# Designing a nanobody against a phage connector protein

A phenylalanine on a helix, met by aromatic side chains from the binder, marks this site on the phage gp6-like head-tail connector protein from Rhodobacterales. The binder is a nanobody. All structures and binding outcomes here are computed, and nothing has been measured.

Target sequence: MPFVTVPELKAQLNLDHDLDDALLSHQIDAAEAHVASFIGAPLTDPLPAAIRQAVLMLAAYWYETRETAQAGGAPFAVPFGVHDILQPHRVWVV

Starting nanobody: EVQLVESGGGVVQPGGSLRLSCAASGSSFRILLSAWYRQAPGKQRELVALILDNGIIQSADSVKGRFTISRVNAKDTVYLQMNSLRPEDTALYYCYMFIRSRRRMREYWGQGTLVTVSS

Predicted structure:
């Protein structure tokens, strides 16, 4: 079950329709997977507010840059600042 | 299109203070993340501090307690208050913003403002 919800992402986007809910759900799943991979640990409840915001920003970014293309491919590049939000949360296992 | 204008750099003695500012100008945009980065000669660019649109602040350990990031949303301006400056803070300081406009999100960088801390 995702930690970030479609309504939260729609609020981030100021989106007032339901036409893309499945795509938004997919982008949330991709963003959470990326963030967990970057941090080196699974996401846990309660989700720190900074991580929640990073997931929202990343999912929104991917939604808007790939809005006209079919969902399901590898995501676009991660904005420089999003990784810096996540850096203090990284678990260094390597 | 959005443009970032940085100001406030200069030469200051050790222990002194400076305030950097960065204003975003353009039409119809929302700033999601603002940050200050710096790059000293021969070093990699590093994050100094960031502020999210929900108010969360993160700072590099090297500047905690000395530097404070803040913003004034009505002016689309982010500030870096730098106190207790040291020679190792000498660097070119860059403003960074992640901005949404017209259903497009983009990263924006300022040109940099030089801070020199020397006696």
């Amino acid at each position: 079950m995702p930690f970030v919800t479609v309504p939260e992402l729609k609020a981030q986007l100021n989106l007032d329709h339901d036409l893309d809910d499945a795509l938004l759900s997919h982008q949330i799943d991709a963003a959470e997977a990326h963030v967990a991979s970057f941090i080196g640990a699974p996401l846990t409840d309660p989700l720190p507010a900074a991580i929640r915001q990073a997931v929202l920003m990343l999912a929104a970014y991917w939604y808007e840059t790939r809005e006209t293309a079919q969902a399901g491919g590898a995501p676009f590049a991660v904005p420089f600042g999003v990784h810096d939000i996540l850096q203090p949360h990284r678990v260094w296992v390597v | 299109e959005v443009q970032l204008v940085e100001s406030g750099g200069g030469v200051v003695q050790p222990g002194g203070s400076l305030r950097l500012s960065c204003a975003a100008s353009g039409s119809s945009f929302r700033i999601l993340l603002s940050a200050w980065y710096r790059q000293a000669p021969g070093k990699q660019r590093e994050l100094v501090a960031l502020i999210l649109d929900n108010g969360i602040i993160q700072s590099a350990d090297s500047v905690k307690g000395r530097f404070t990031i803040s913003r004034v949303n009505a002016k689309d301006t982010v500030y870096l208050q730098m106190n207790s400056l040291r020679p190792e803070d000498t660097a070119l300081y860059y403003c960074y913003m992640f901005i949404r406009s017209r259903r497009r999100m983009r990263e924006y960088w300022g040109q940099g403002t030089l801070v020199t801390v020397s006696s």

Residues are numbered sequentially along each chain, without an antibody scheme. Each variant is made from, and compared with, the current lead, initially the starting nanobody.

1. Binder Tyr96 in CDR3 rests against target Phe80 and Gly81 and hydrogen-bonds to the Gly81 backbone. Does predicted binding rise after Y96N? No, it falls sharply. The variant cannot be placed reliably on the target. Asparagine is probably too short to replace either the ring's packing or its hydrogen bond.

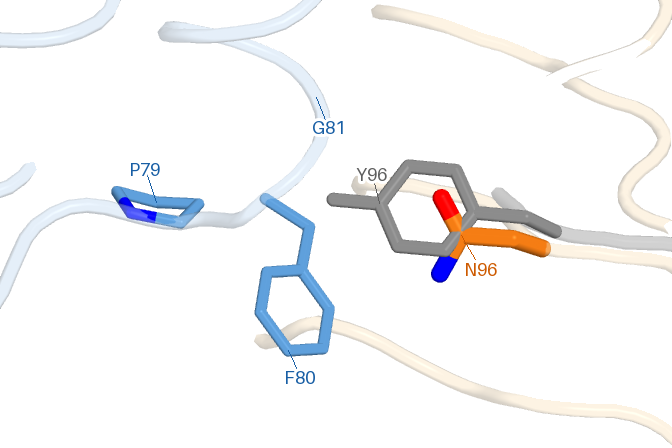
Y96N is shown near target Pro79, Phe80 and Gly81, with the old side chain gray, the new one orange and target residues blue. Throughout, dashed lines are the polar contacts of just the one model drawn; the discussion ignores those that don't recur across predictions.

2. Binder Leu50 in CDR2 touches target Asp84 and Ile85. Does L50R leave predicted affinity unchanged? No, it actually increases, and this variant becomes the current lead. Arg50 keeps both contacts and adds a salt bridge to Asp84 and a hydrogen bond to its backbone. Pairing with that acid likely outweighs losses nearby, including binder Gln58's hydrogen bond to the target backbone.

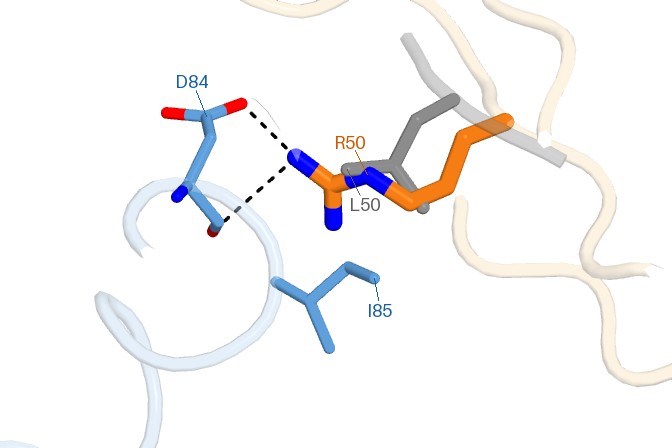
L50R is shown with target Asp84 and Ile85.

3. Binder Met105 in CDR3 lies against target Ala60, Tyr61 and Glu64. Is the nanobody a worse binder after M105I? Yes, it is predicted to bind worse. Ile105 touches the same residues, but binder Arg100 loses its packing against Glu64 and shifts its backbone hydrogen bond from target Leu13 to Gln12. The branched side chain may disturb this neighbour.

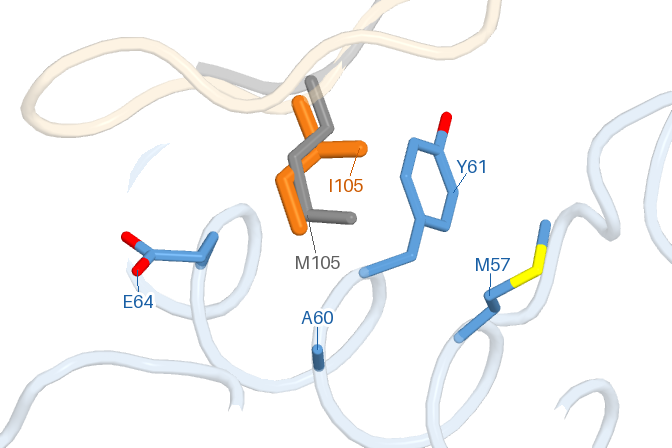
M105I is shown with target Met57, Ala60, Tyr61 and Glu64.

4. Binder Arg50 pairs with target Asp84 and touches Ile85. Does R50H represent an improvement in binding? No, the prediction is a regression. His50 retains only the Ile85 contact. Shorter and mostly uncharged, histidine seems unable to supply the salt bridge or the backbone hydrogen bond.

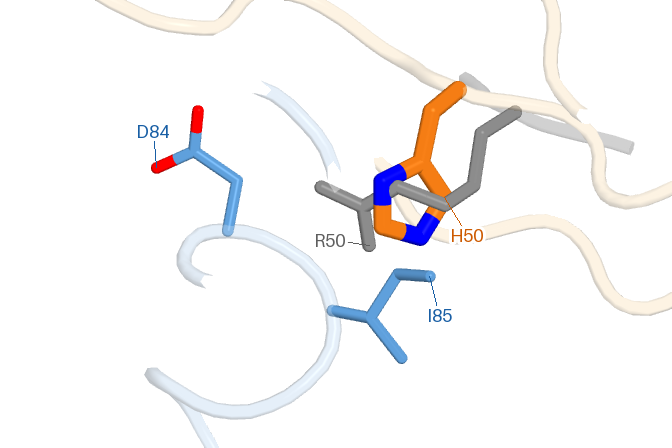
R50H appears beside target Asp84 and Ile85.

5. Binder Ile56 in CDR2 sits against target Ala49. Does I56R make a better or a worse binder? A far worse one, by prediction. Arg56 still touches Ala49, but binder Asn54 loses its hydrogen bond and packing with target Gln53. A long, charged side chain probably suits this small nonpolar patch poorly.

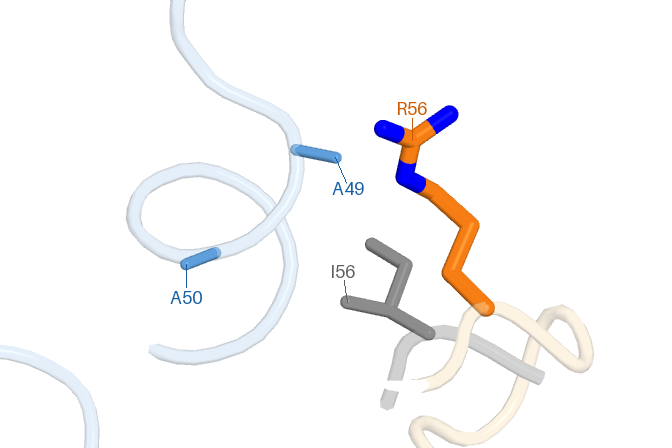
I56R appears beside target Ala49 and Ala50.

6. Binder Phe98 in CDR3 nestles among target Met57, Tyr61 and Pro79. Does binding rise after F98R? No, predicted binding drops steeply. No dependable bound arrangement emerges. The likely cost is putting a charge among hydrophobic side chains while removing the ring that fits them.

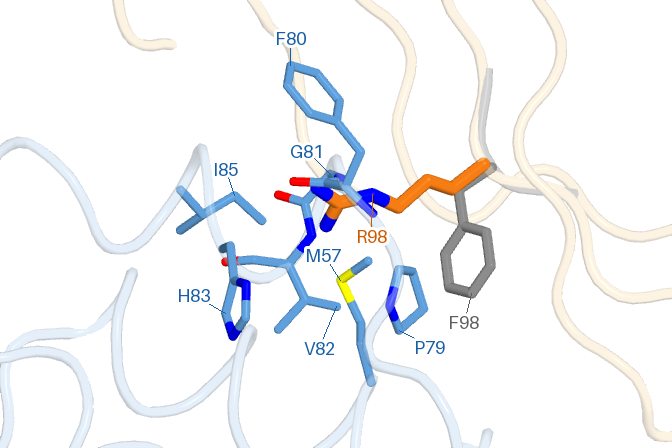
F98R is laid onto the earlier design's pose, near target residues including Met57, Pro79 and Phe80.

7. Binder Asp53 in CDR2 only grazes target Gln12 and Gln53. Does D53E leave affinity as it is? No, computed affinity increases, and the substitution joins L50R in the current lead. Glu53 carries the same charge on a longer side chain and still only grazes those residues, so the contacts do not explain the gain.

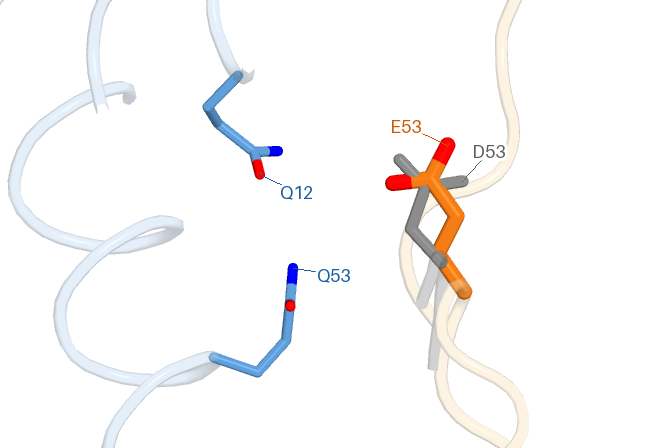
D53E is shown with target Gln12 and Gln53.

8. Binder Arg50 still holds target Asp84 and lies against Ile85. Is the nanobody worse than the current lead after R50L? Yes, it is expected to bind worse. Leucine touches both residues but forms neither the salt bridge nor the hydrogen bond. This reversal suggests that arginine's polar contacts still matter with binder Glu53 present.

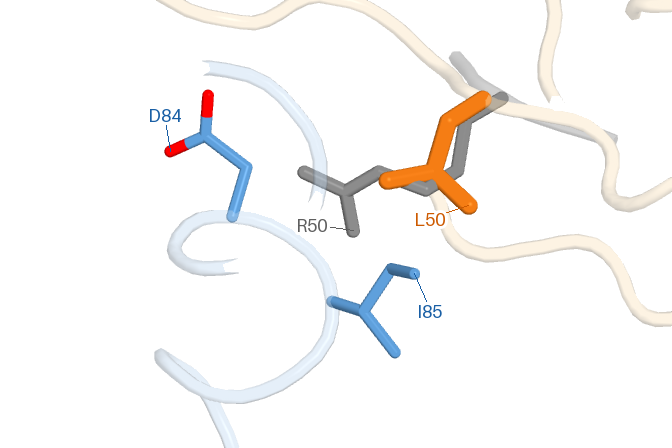
R50L is shown with target Asp84 and Ile85.

9. Binder Tyr96 lies against target Phe80 and bonds to the Gly81 backbone. Is Y96H an improvement? No, it is a regression in modelled binding. His96 keeps the Phe80 contact but loses Gly81, and binder Phe98 loses contact with target Tyr61. Retaining a ring may explain why histidine costs less than asparagine.

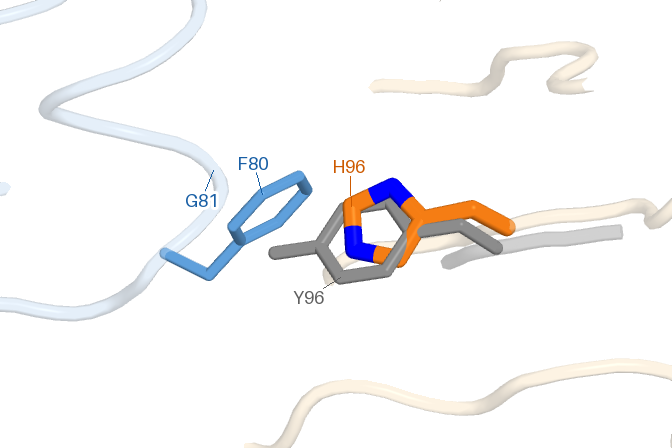
Y96H appears beside target Phe80 and Gly81.

10. Binder Leu32 in CDR1 makes only glancing contact with target Gln12 and Met57. Would you expect a better or a worse binder from L32Q? The prediction is a much worse binder, even though Gln32 gains a hydrogen bond to Gln12. The contacts do not account for this; perhaps leucine helps shape its own loop.

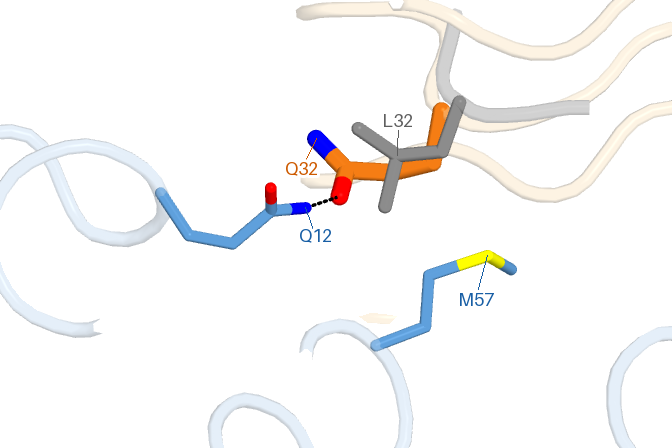
L32Q appears beside target Gln12 and Met57.

11. With binder Leu32 just brushing target Gln12 and Met57, does binding rise after L32N? No, it is predicted to fall. Asn32 settles against Met57, and binder Arg30 and Asn54 gain hydrogen bonds to the target backbone. Added contacts again fail to track the outcome, possibly because leucine's nonpolar bulk matters more.

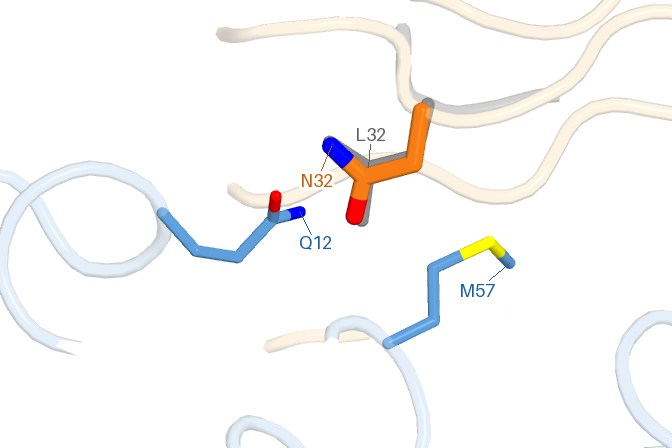
L32N is shown with target Gln12 and Met57.

12. Binder Phe98 fits against target Met57, Tyr61 and Pro79. Does F98N leave affinity intact? No, predicted affinity drops greatly, and the variant's position on the target is uncertain. Asparagine is neutral, so the trouble here probably goes beyond charge to the loss of a large hydrophobic surface.

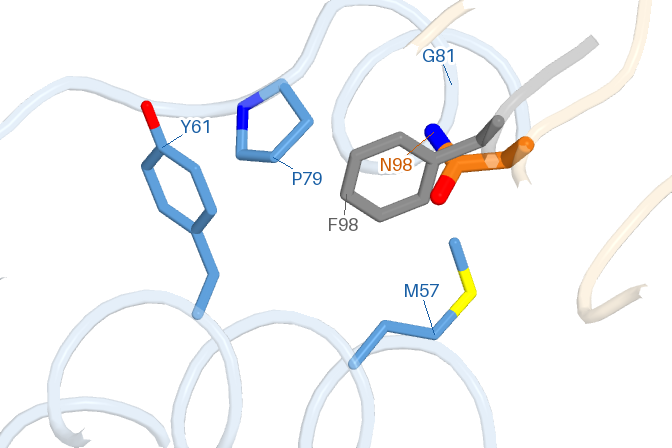
F98N is shown with target Met57, Tyr61, Pro79 and Gly81.

13. Binder Arg103 in CDR3 scarcely reaches target Glu64. Is the nanobody a worse binder after R103G? No, it is predicted to bind about the same, and the current lead keeps arginine. Gly103 is similarly marginal, suggesting that this side chain contributes little.

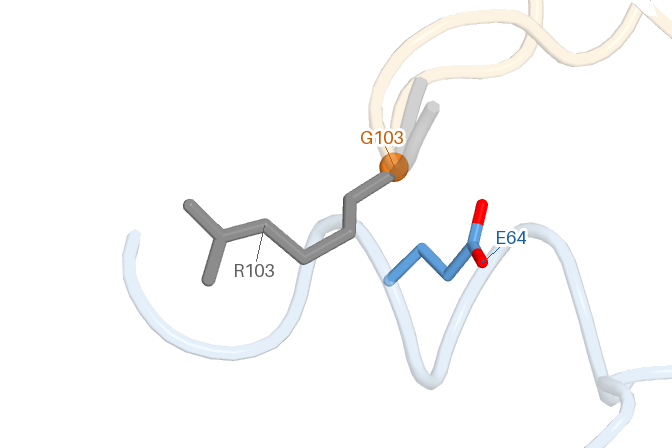
R103G appears beside target Glu64.

14. Binder Arg100 in CDR3 lies against target Leu13 and Glu64, hydrogen-bonding to the former's backbone and forming a salt bridge with the latter. Does R100F improve binding? No, it brings a large predicted regression. Phe100 touches both residues but makes neither polar interaction, so packing alone appears insufficient here.

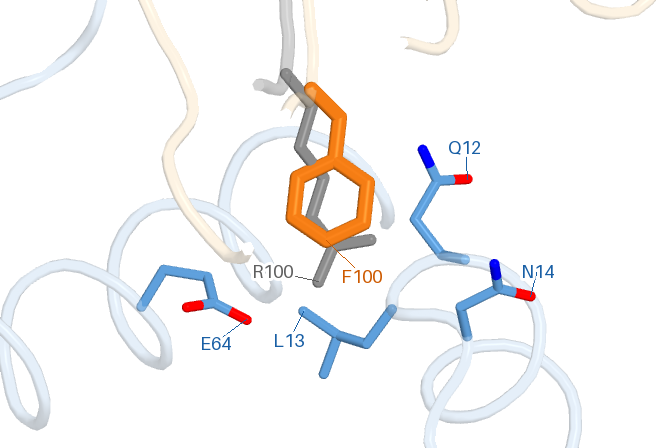
R100F is shown with target Gln12, Leu13, Asn14 and Glu64.

15. Binder Leu32 lies at the fringe of target Gln12 and Met57. Does L32T turn the nanobody into a better or a worse binder? A far worse one, as computed. Thr32 makes the same faint contacts, leaving the loss unexplained. Like glutamine and asparagine, it is more polar than leucine and may support the loop less well.

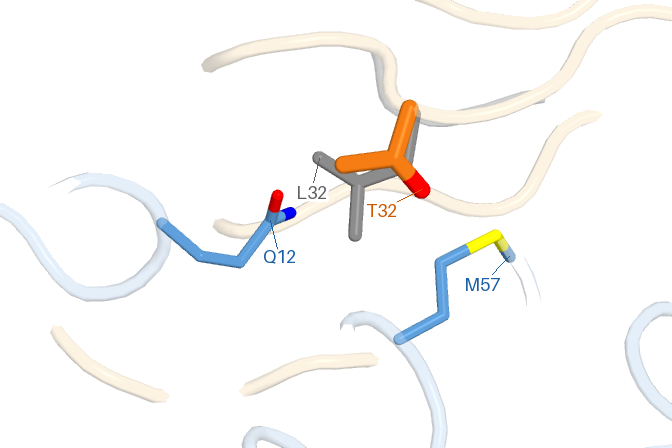
L32T appears beside target Gln12 and Met57.

16. The ring of binder Phe98 covers target Met57, Tyr61 and Pro79. Does binding rise after F98G? No, modelled binding falls heavily, with no trustworthy placement of the nanobody. Removing the side chain presumably leaves this hydrophobic patch unfilled and may loosen CDR3.

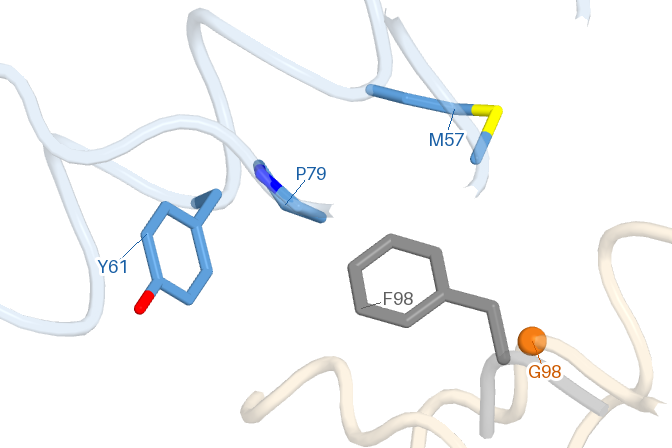
F98G is shown with target Met57, Tyr61 and Pro79.

17. Binder Leu52 in CDR2 rests on target Gln53 and Ile85. Does L52I leave affinity unchanged? No, predicted affinity increases, and this variant becomes the current lead. Ile52 touches the same residues. Its different branching may fit more snugly, though the contacts themselves show no reason for the gain.

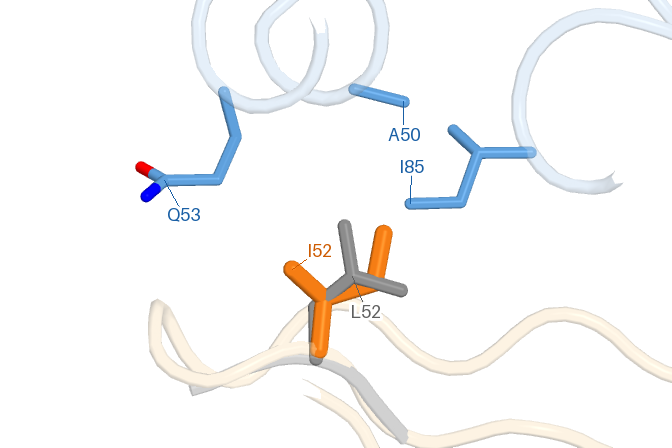
L52I is shown with target Ala50, Gln53 and Ile85.

The best design overall carries L50R+L52I+D53E. It is predicted to bind far better than the starting nanobody, and its interface is modelled with confidence.

Final nanobody: EVQLVESGGGVVQPGGSLRLSCAASGSSFRILLSAWYRQAPGKQRELVARIIENGIIQSADSVKGRFTISRVNAKDTVYLQMNSLRPEDTALYYCYMFIRSRRRMREYWGQGTLVTVSS

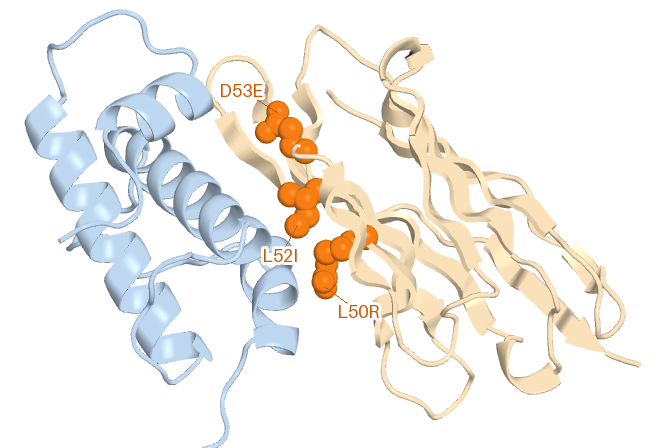
The final complex is shown with the target pale blue, the binder pale orange and the side chains changed by L50R+L52I+D53E as orange spheres.

What does this target want from a binder? The predictions favor aromatic side chains over its hydrophobic centre: binder Phe98 against target Met57, Tyr61 and Pro79, and binder Tyr96 against target Phe80 and the Gly81 backbone. Binder Tyr37, Glu107 and Trp109 also surround that phenylalanine, although no variant tests them. They also favor arginines at binder positions 50 and 100, which pair with target Asp84 and Glu64 respectively while hydrogen-bonding to the target backbone.

Elsewhere on the binder, the predictions prefer Leu32, Ile52, Glu53, Ile56 and Met105, and tolerate glycine at 103. They argue against small or charged replacements for Phe98, shorter side chains at 96, uncharged ones at 50 or 100, arginine at 56, isoleucine at 105, and polar residues at 32, even when these add a hydrogen bond.